# Side-chain swaps in a nanobody against a DUF3717 protein

A glycine in the middle of a helix was the most distinctive residue of this site, leaving a bare patch among hydrophobic and charged side chains. The target was a DUF3717 domain-containing protein from Paraburkholderia sediminicola, possibly just one domain of it, and the binder was a 116-residue nanobody. All structures and outcomes here came from computation, and none was checked at the bench.

Target sequence: MDQQPALPEEPHVTIVDVENAINVWRNRSPSPVSDDEPLILCTQARTLADLYGRMIVDRRTSVPIANVTAAQKVALEQAKP

Starting nanobody: QVQLVESGGGLVQPRGSLRLSCAASGFTFDIYVMSWYRQAPGKEREMVSTIAPSGDSTNYSDSVKGRFTISRDNAKNTVYLHMNSLKPEDTAVYYCNARYLNGRPWGQGTQVTVSS

Backbone model:
Amino acid sequence: MDQQPALPEEPHVTIVDVENAINVWRNRSPSPVSDDEPLILCTQARTLADLYGRMIVDRRTSVPIANVTAAQKVALEQAKP
Amino acid sequence: QVQLVESGGGLVQPRGSLRLSCAASGFTFDIYVMSWYRQAPGKEREMVSTIAPSGDSTNYSDSVKGRFTISRDNAKNTVYLHMNSLKPEDTAVYYCNARYLNGRPWGQGTQVTVSS
């Protein structure tokens, strides 16, 4: 019998996790031709940008995963290797 | 090209009201955190208010809570600051700022002067 929850019960998403995921999705998308053009973001990067911005506004460095939308959860999981 | 253009500043009496606007162009406005900052003569620039990309979260400095309201209209690429109950200490140049990861464009500012 295996023994131990060694970790806290509640998973959290950190602002660093969100930044990293946004960068993964940006790297999967076609790059702009020049640096002064507007970014064209896929749906996954756009929904994570909203989570990122909300964390900035609320001055939070992490949030419980229960407070993250289903689309945001999917985008975060699909950014993992 | 990226531009932020503030407007709506002016001279106003104490306890008066003013609405500032910041029109944005040249970038994808609806993914940016938008903020108002202000700088009074001889003081450092300070945050006044900030608003999330969707508009569903806001934050205010303690000095303006209950008096100022930030809002945005993503269809018009515009952020607003409604300022009520103005005081002489609100006198400053007000700047609009956009934030998304690396990019942090600023406007040129609009002067607000509160005096009787």
């Amino acid at each position: 019998m295996d023994q131990q929850p060694a970790l806290p019960e509640e998973p959290h998403v950190t602002i660093v996790d969100v930044e990293n995921a946004i960068n993964v999705w940006r790297n999967r998308s076609p790059s702009p031709v020049s640096d002064d053009e507007p970014l064209i973001l896929c749906t996954q990067a756009r929904t994570l940008a909203d989570l990122y911005g909300r964390m900035i506004v609320d001055r939070r460095t992490s949030v419980p995963i229960a407070n993250v939308t289903a689309a945001q959860k999917v985008a975060l999981e699909q950014a993992k290797p | 090209q990226v531009q932020l253009v503030e407007s709506g500043g002016g001279l106003v009496q104490p306890r008066g009201s003013l609405r500032l606007s910041c029109a944005a162009s040249g970038f994808t406005f609806d993914i940016y955190v938008m903020s108002w900052y202000r700088q009074a003569p001889g003081k450092e620039r300070e945050m006044v208010s900030t608003i999330a990309p969707s508009g569903d979260s806001t934050n205010y400095s303690d000095s303006v809570k209950g008096r100022f309201t930030i809002s945005r209209d993503n269809a018009k690429n515009t952020v607003y600051l409604h300022m009520n109950s103005l005081k002489p200490e609100d006198t400053a140049v007000y700047y609009c700022n956009a934030r998304y990861l690396n990019g942090r464009p600023w406007g040129q500012g609009t002067q607000v002067t509160v005096s009787s």

Numbering runs sequentially along each chain, with no antibody scheme. The glycine was the target's Gly53, on a helical stretch that also presented Arg46, Ala49, Asp50, Tyr52, Arg54, Ile56, Val57 and Asp58. The target's Glu19, Ile22 and Arg26 formed another helical patch, and Leu39 and Leu41 lay in a loop.

Each mutant was made from the best design so far, called the reference, and compared with it. The starting nanobody was the first reference.

## 1. G103D

Predicted binding was unchanged by G103D. The binder's Gly103, in CDR3, had no persistent contact with the target, and aspartate made none either. The new charge apparently had nothing to attract or repel, and the swap was not kept.

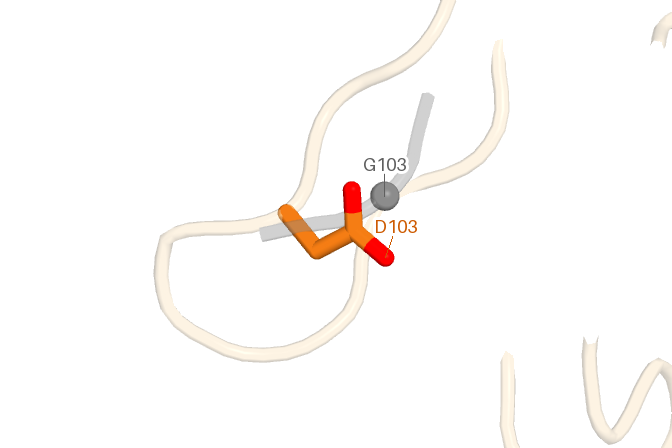
The G103D swap, with no target residue near enough to draw; close-ups show the old side chain in gray, the new one in orange and target residues in blue. Only one of the repeated predictions is pictured each time, with dashes for its possible hydrogen bonds; only those that persist from model to model count as bonds in the text.

## 2. R99K

R99K left the nanobody about as likely to bind, by the model. Arg99 in CDR3 lay against the target's Ile56, and lysine did the same, although the binder's Asn59 stopped packing against the target's Val57. Both side chains have a long aliphatic stem, which was probably what the isoleucine needed. Arginine stayed.

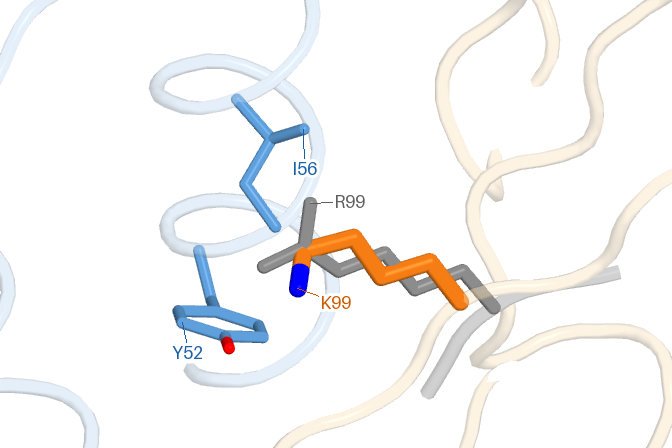
R99K beside the target's Tyr52 and Ile56.

## 3. I31Y

With I31Y, predicted binding held level. Ile31 in CDR1 rested on the target's Leu41, Arg46 and Ala49, whereas tyrosine kept the leucine and arginine but missed the alanine. This position seemed to have room for a ring without profiting from one, so isoleucine was retained.

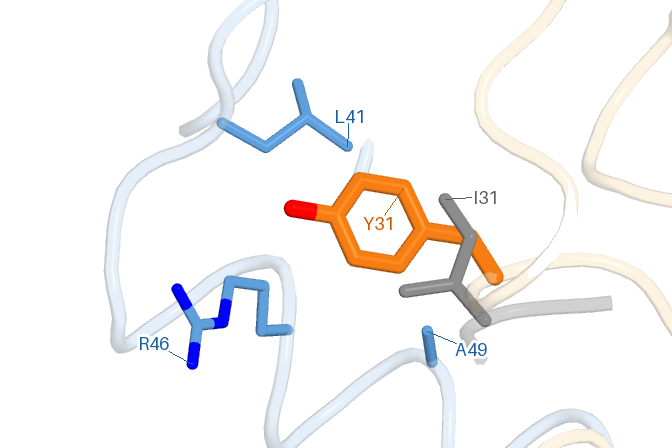
I31Y with the target's Leu41, Arg46 and Ala49.

## 4. T28S

T28S made no appreciable difference to predicted binding. Thr28 in CDR1 only grazed the target's Leu39 and Arg46, while serine hydrogen-bonded to the Leu39 backbone. Elsewhere, the binder's Ala52 settled against the target's Arg54, and its Asn59 lost the packing with the target's Val57. These small gains and losses may have cancelled, and the reference stood.

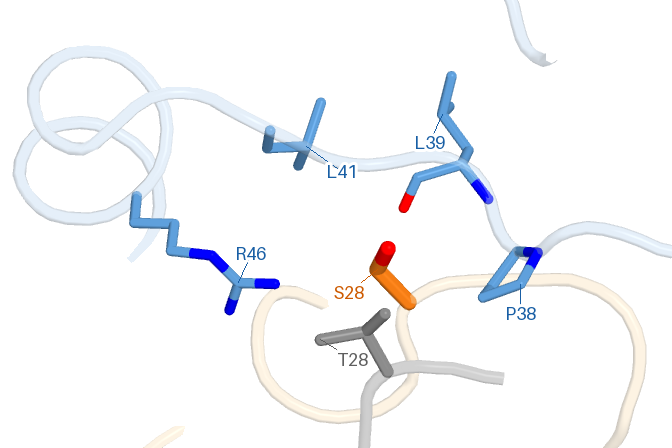
T28S near the target's Pro38, Leu39, Leu41 and Arg46.

## 5. P53R + Y100L

The P53R + Y100L mutant was less likely to bind, by the model. In the reference, Pro53 of CDR2 covered the target's Gly53, and Tyr100 of CDR3 lay on the target's Ile22 and Ala49. The mutant could not be placed reliably, so its contacts were unknown. A long, charged arginine would be an awkward replacement for a compact ring against a helix, and leucine offers less surface than tyrosine, but the two effects could not be separated. Neither swap was kept.

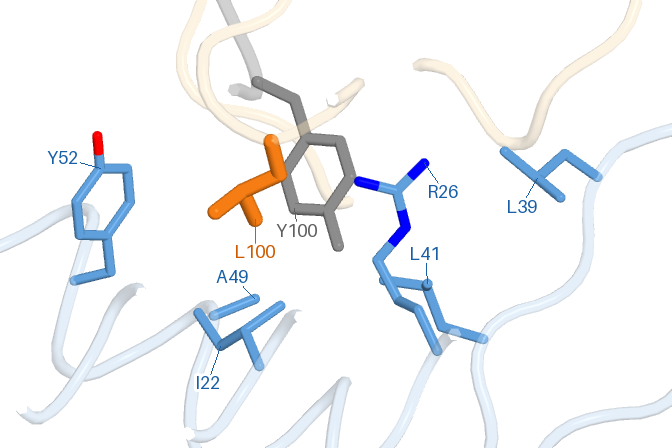
The Y100L swap among the target's Ile22, Arg26, Leu39, Leu41, Ala49 and Tyr52.

## 6. P53G + N59A

Predicted binding was reduced by P53G + N59A, both in CDR2. Besides the proline over the target's Gly53, this pair removed Asn59, which packed against the target's Val57 and hydrogen-bonded to its backbone. No trustworthy pose emerged. Glycine could have loosened the loop, and alanine has no side-chain group to make that hydrogen bond, so either might have been responsible. The pair was dropped.

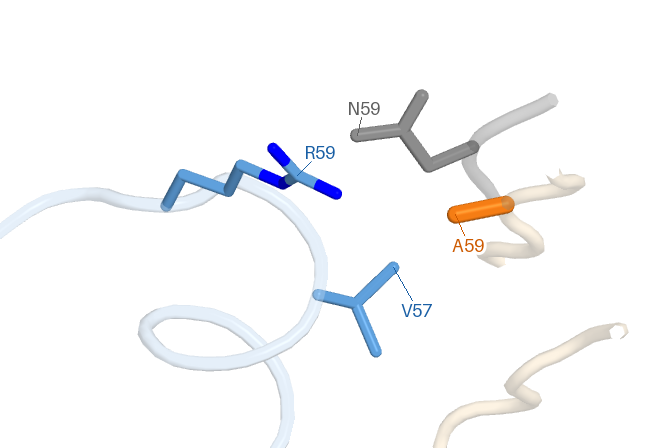
The N59A swap next to the target's Val57 and Arg59.

## 7. N59I + Y100H

N59I + Y100H also lowered predicted binding and was set aside. The reference used Asn59 at the target's Val57 and Tyr100 at its Ile22 and Ala49, but the mutant's position remained uncertain. Isoleucine cannot replace the amide's hydrogen bond, and histidine brings a smaller, more polar ring to a hydrophobic patch. Both were plausible costs, though neither was tested alone.

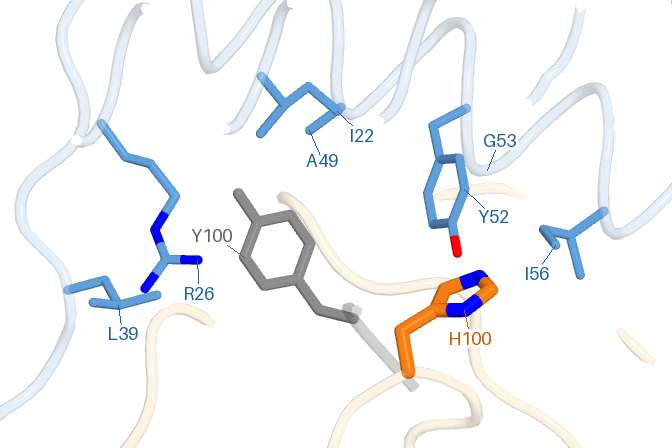
The Y100H swap, laid onto the earlier design's pose, with the target's Ile22, Arg26, Leu39, Ala49, Tyr52, Gly53 and Ile56.

## 8. V33Y

V33Y alone made the nanobody less likely to bind, by the model. Val33 in CDR1 sat against the target's Gly53 and Ile56, and with tyrosine there was no dependable arrangement of the two chains. A glycine lets a partner come very close to a helix, so the large ring probably did not fit the space that valine had filled. Valine remained.

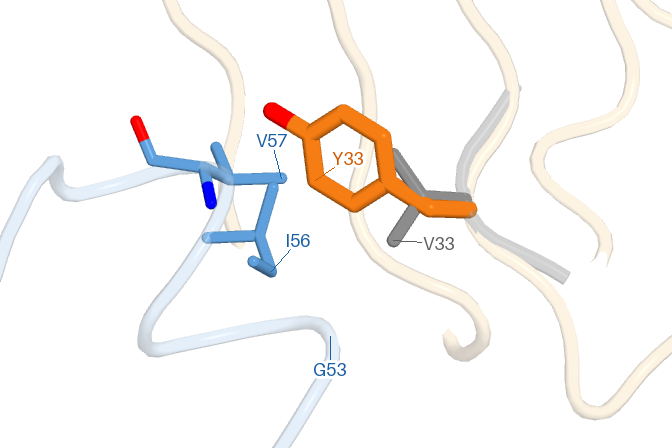
V33Y, laid onto the earlier design's pose, facing the target's Gly53, Ile56 and Val57.

## 9. D30E + L101Y

For D30E + L101Y, predicted binding fell. Asp30 in CDR1 had formed a salt bridge with the target's Arg46, and Leu101 in CDR3 had leaned on the target's Glu19. The mutant gave no convincing complex. Glutamate preserves the charge but moves it outward, while tyrosine adds bulk, and which change mattered was unresolved. The reference was left as it was.

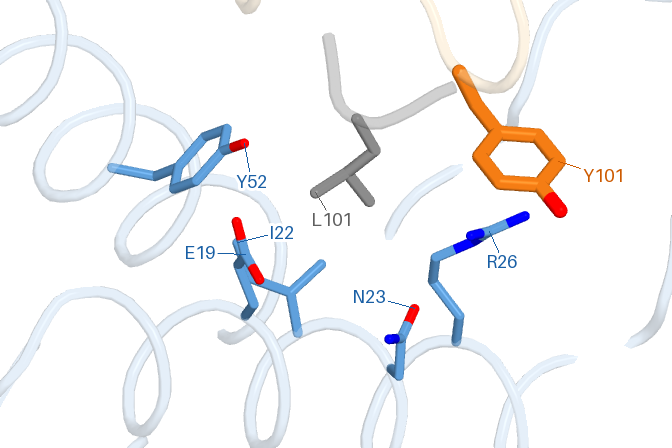
The L101Y swap, laid onto the earlier design's pose, near the target's Glu19, Ile22, Asn23, Arg26 and Tyr52.

## 10. A52S

A52S improved predicted binding. Ala52 in CDR2 had only brushed the target's Gly53, Arg54 and Val57. Serine packed against Arg54, and the binder's Val33 gained a contact with the target's Val57. The hydroxyl made no evident hydrogen bond to the target, so the benefit may have come from a slightly larger side chain seating the nanobody more snugly on the helix. This mutant became the reference.

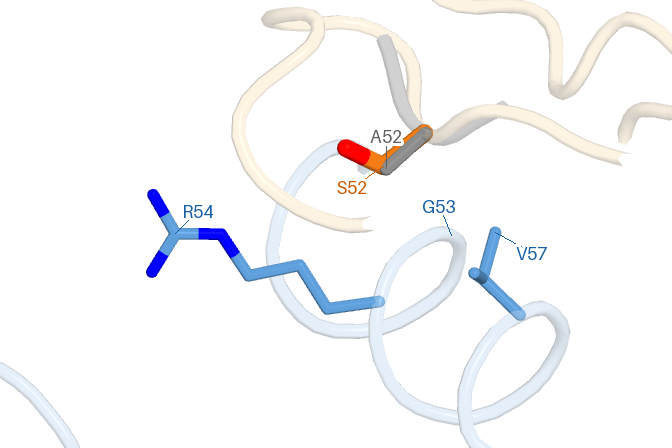
A52S with the target's Gly53, Arg54 and Val57.

## 11. D30V

Predicted binding was sharply reduced by D30V. The swap removed the salt bridge from the binder's Asp30 to the target's Arg46, and the mutant had no well-defined pose. Valine can offer an arginine neither a charge nor a side-chain hydrogen bond, and its branched shape may also have suited the loop poorly. It was not carried forward.

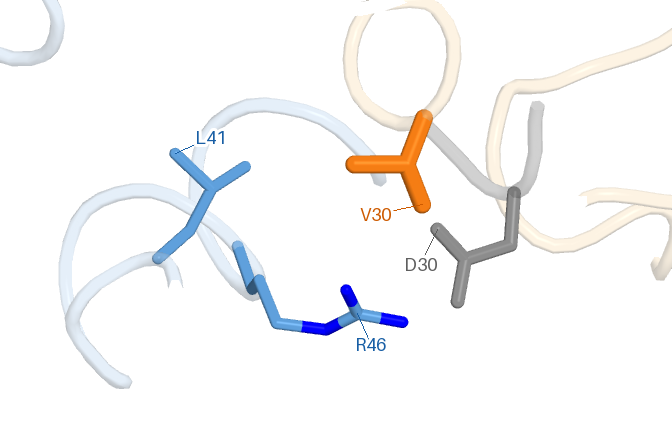
D30V beside the target's Leu41 and Arg46.

## 12. T28E

The T28E mutant was no more or less likely to bind, by the model. In the current reference, the binder's Thr28 hydrogen-bonded to the backbone of the target's Leu39. Glutamate gave that up for a salt bridge with the target's Arg46. Exchanging one polar contact for another appeared to be an even trade, and threonine stayed.

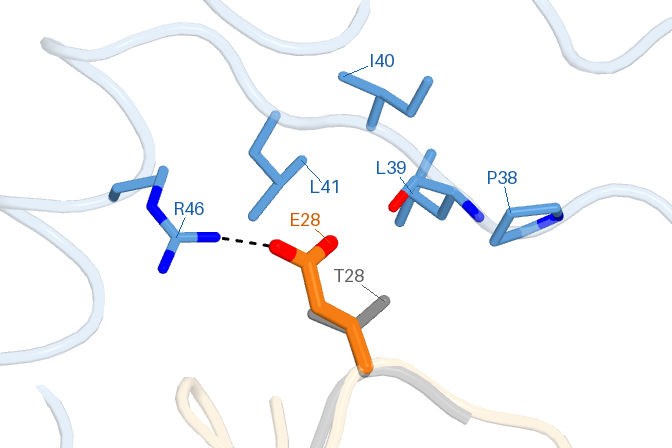
T28E near the target's Pro38, Leu39, Ile40, Leu41 and Arg46.

## 13. D30S + Y100F

Together, D30S + Y100F made the nanobody more likely to bind, by the model. At binder position 30, the salt bridge to the target's Arg46 gave way to a glancing contact from serine. At position 100, tyrosine had been resting only on the target's Ala49, whereas phenylalanine also reached Ile22 and Leu41.

Losing the hydroxyl plausibly let the ring settle into this hydrophobic patch, although neither swap was isolated to prove it. The salt bridge was dispensable in this combination, which suggested that valine's trouble at position 30 went beyond the missing charge. Both swaps entered the reference.

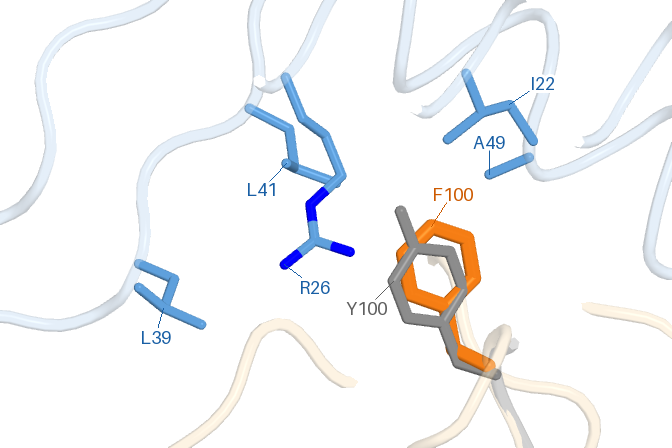
The Y100F swap among the target's Ile22, Arg26, Leu39, Leu41 and Ala49.

## 14. S57R + F100W

S57R + F100W caused a large drop in predicted binding. Ser57 in CDR2 had packed against the target's Val57. Arginine kept that contact and formed a salt bridge with the target's Asp58, but it also lay against the target's Arg54, bringing like charges together. Tryptophan retained the contacts of Phe100 and added the target's Tyr52.

Meanwhile, the binder's Ser52 came away from the target's Arg54, and the target's Asp50 lost both its packing with the binder's Pro53 and its hydrogen bond to the backbone of the binder's Ser54. The larger side chains thus made new contacts while CDR2 lost older ones, and the mutant was discarded.

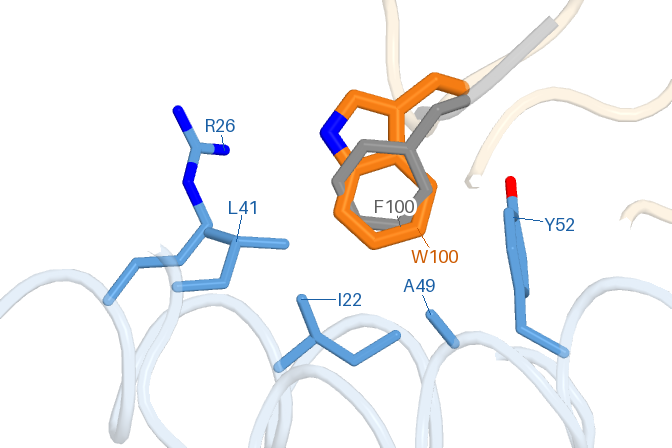
The F100W swap with the target's Ile22, Arg26, Leu41, Ala49 and Tyr52.

## 15. S57R + L101M

Predicted binding was essentially unchanged with S57R + L101M. The binder's Arg57 behaved as before, bridging to the target's Asp58 while crowding its Arg54, and the same CDR2 contacts disappeared. Leu101 had lain against the target's Glu19, Arg26 and Tyr52, whereas methionine packed on Glu19 and Ile22 and made a backbone hydrogen bond with Tyr52.

Since the CDR2 losses recurred without a penalty, tryptophan became the likelier cause of the previous drop, perhaps through excess bulk. Methionine could, however, have been offsetting a cost from arginine. Neither swap was adopted.

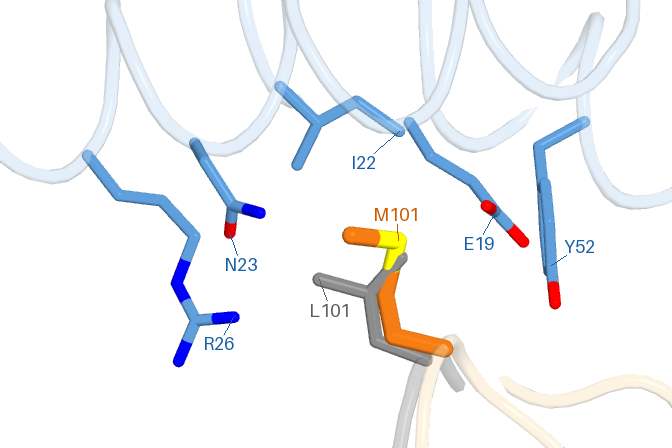
The L101M swap near the target's Glu19, Ile22, Asn23, Arg26 and Tyr52.

## 16. T28E

Tried on the newer reference, T28E again left predicted binding where it was. The binder's Thr28 hydrogen bond to the target's Leu39 backbone was lost, and this time glutamate merely skimmed the target's Leu39, Ile40, Leu41 and Arg46. The binder's Pro53 also slipped off the target's Asp50. With the same outcome whether or not a salt bridge formed, position 28 looked peripheral, and it remained threonine.

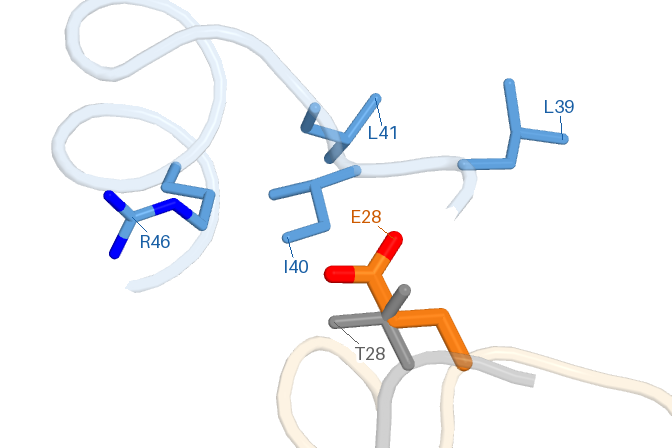
T28E alongside the target's Leu39, Ile40, Leu41 and Arg46.

## 17. S54I

With S54I, predicted binding improved. Ser54 in CDR2 had hydrogen-bonded to the target's Asp50 through both backbone and side chain, while isoleucine made only light contact with it. The binder's Pro53 lost its packing on Asp50 too, but its Ser57 gained a hydrogen bond to the target's Asp58. These contacts did not readily explain the gain, though a small shift of the loop toward Asp58 was one possibility. The mutant became the new reference.

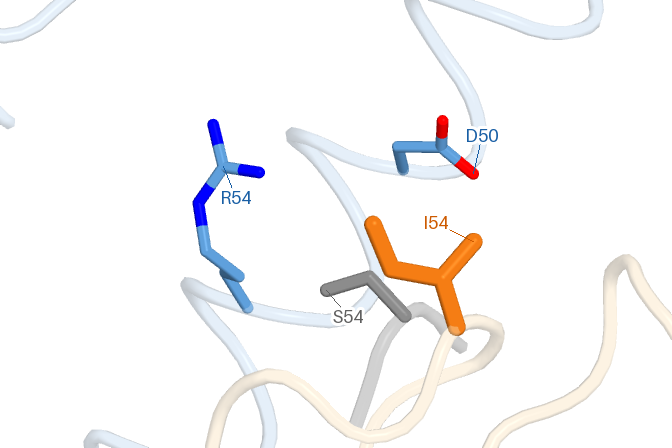
S54I next to the target's Asp50 and Arg54.

## 18. S57W

S57W left the nanobody less likely to bind, by the model. The binder's Ser57 had packed against the target's Val57 and hydrogen-bonded to its Asp58, and tryptophan instead lay across Arg54 and Asp58 without that bond. In CDR1, Thr28 lost its hydrogen bond to the target's Leu39, and Ile31 lifted off the target's Leu41 and Ala49. Such distant losses suggested that the bulky ring had tilted the nanobody. Serine was kept.

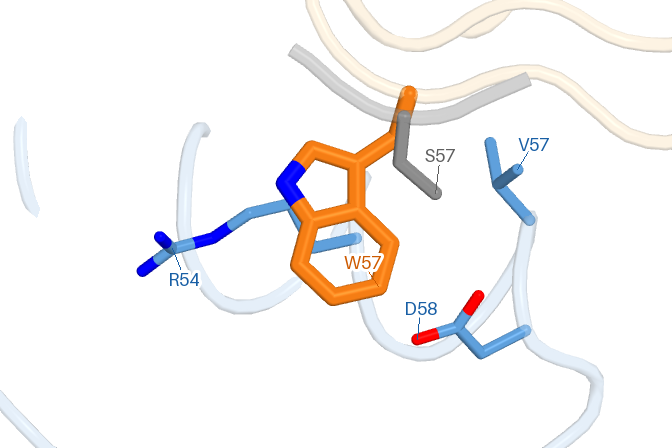
S57W with the target's Arg54, Val57 and Asp58.

## The resulting design

The best design was mutant 17, carrying D30S + A52S + S54I + Y100F. Its predicted binding was greatly improved over the start, and its interface was modelled with confidence.

Final nanobody: QVQLVESGGGLVQPRGSLRLSCAASGFTFSIYVMSWYRQAPGKEREMVSTISPIGDSTNYSDSVKGRFTISRDNAKNTVYLHMNSLKPEDTAVYYCNARFLNGRPWGQGTQVTVSS

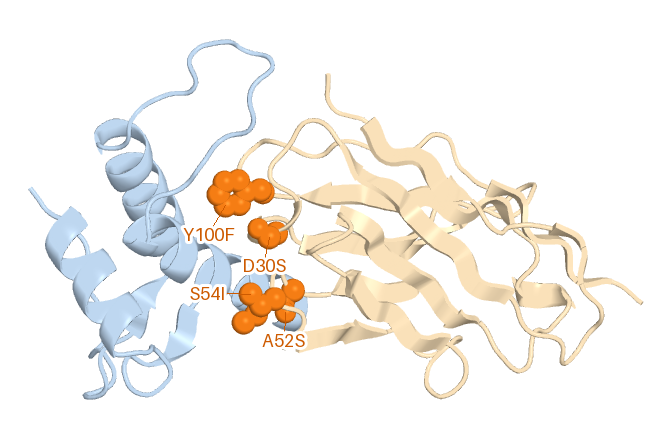
The whole final complex, with the target in pale blue, the binder in pale orange and the side chains that differ from the start as orange spheres.

## What the target wanted

The predictions favored compact side chains against the glycine-bearing helix. The binder's Val33 and Pro53 covered the target's Gly53, while Val33, Thr50 and Ser57 gathered around the target's Val57. The stem of the binder's Arg99 lay on the target's Ile56, a job lysine also managed.

Larger hydrophobic residues suited the neighboring surface. The binder's Phe100 spanned the target's Ile22, Leu41, Ala49 and Tyr52, flanked by Ile31 on Leu41 and Ala49 and by Leu101 on Glu19, Ile22, Arg26 and Tyr52.

Short polar side chains served around the rim. In the final model, the binder's Ser30, Ser57 and Asn59 hydrogen-bonded to the target's Arg46, Asp58 and Val57 backbone, respectively, and the binder's Asp56 formed a salt bridge with the target's Arg54. Serine was preferred to alanine at binder position 52, and isoleucine to serine at 54, the latter for unclear reasons. Positions 28 and 103 tolerated the swaps tried.

The clearest things to avoid in the binder, by the model, were valine at 30, tyrosine at 33 and tryptophan at 57. Replacing Pro53 or Asn59, or putting leucine, histidine or tryptophan at 100, also looked risky, though that evidence came only from paired swaps. No mutant that added a salt bridge improved predicted binding, and the predictions seemed to reward a close fit more than extra charge or bulk.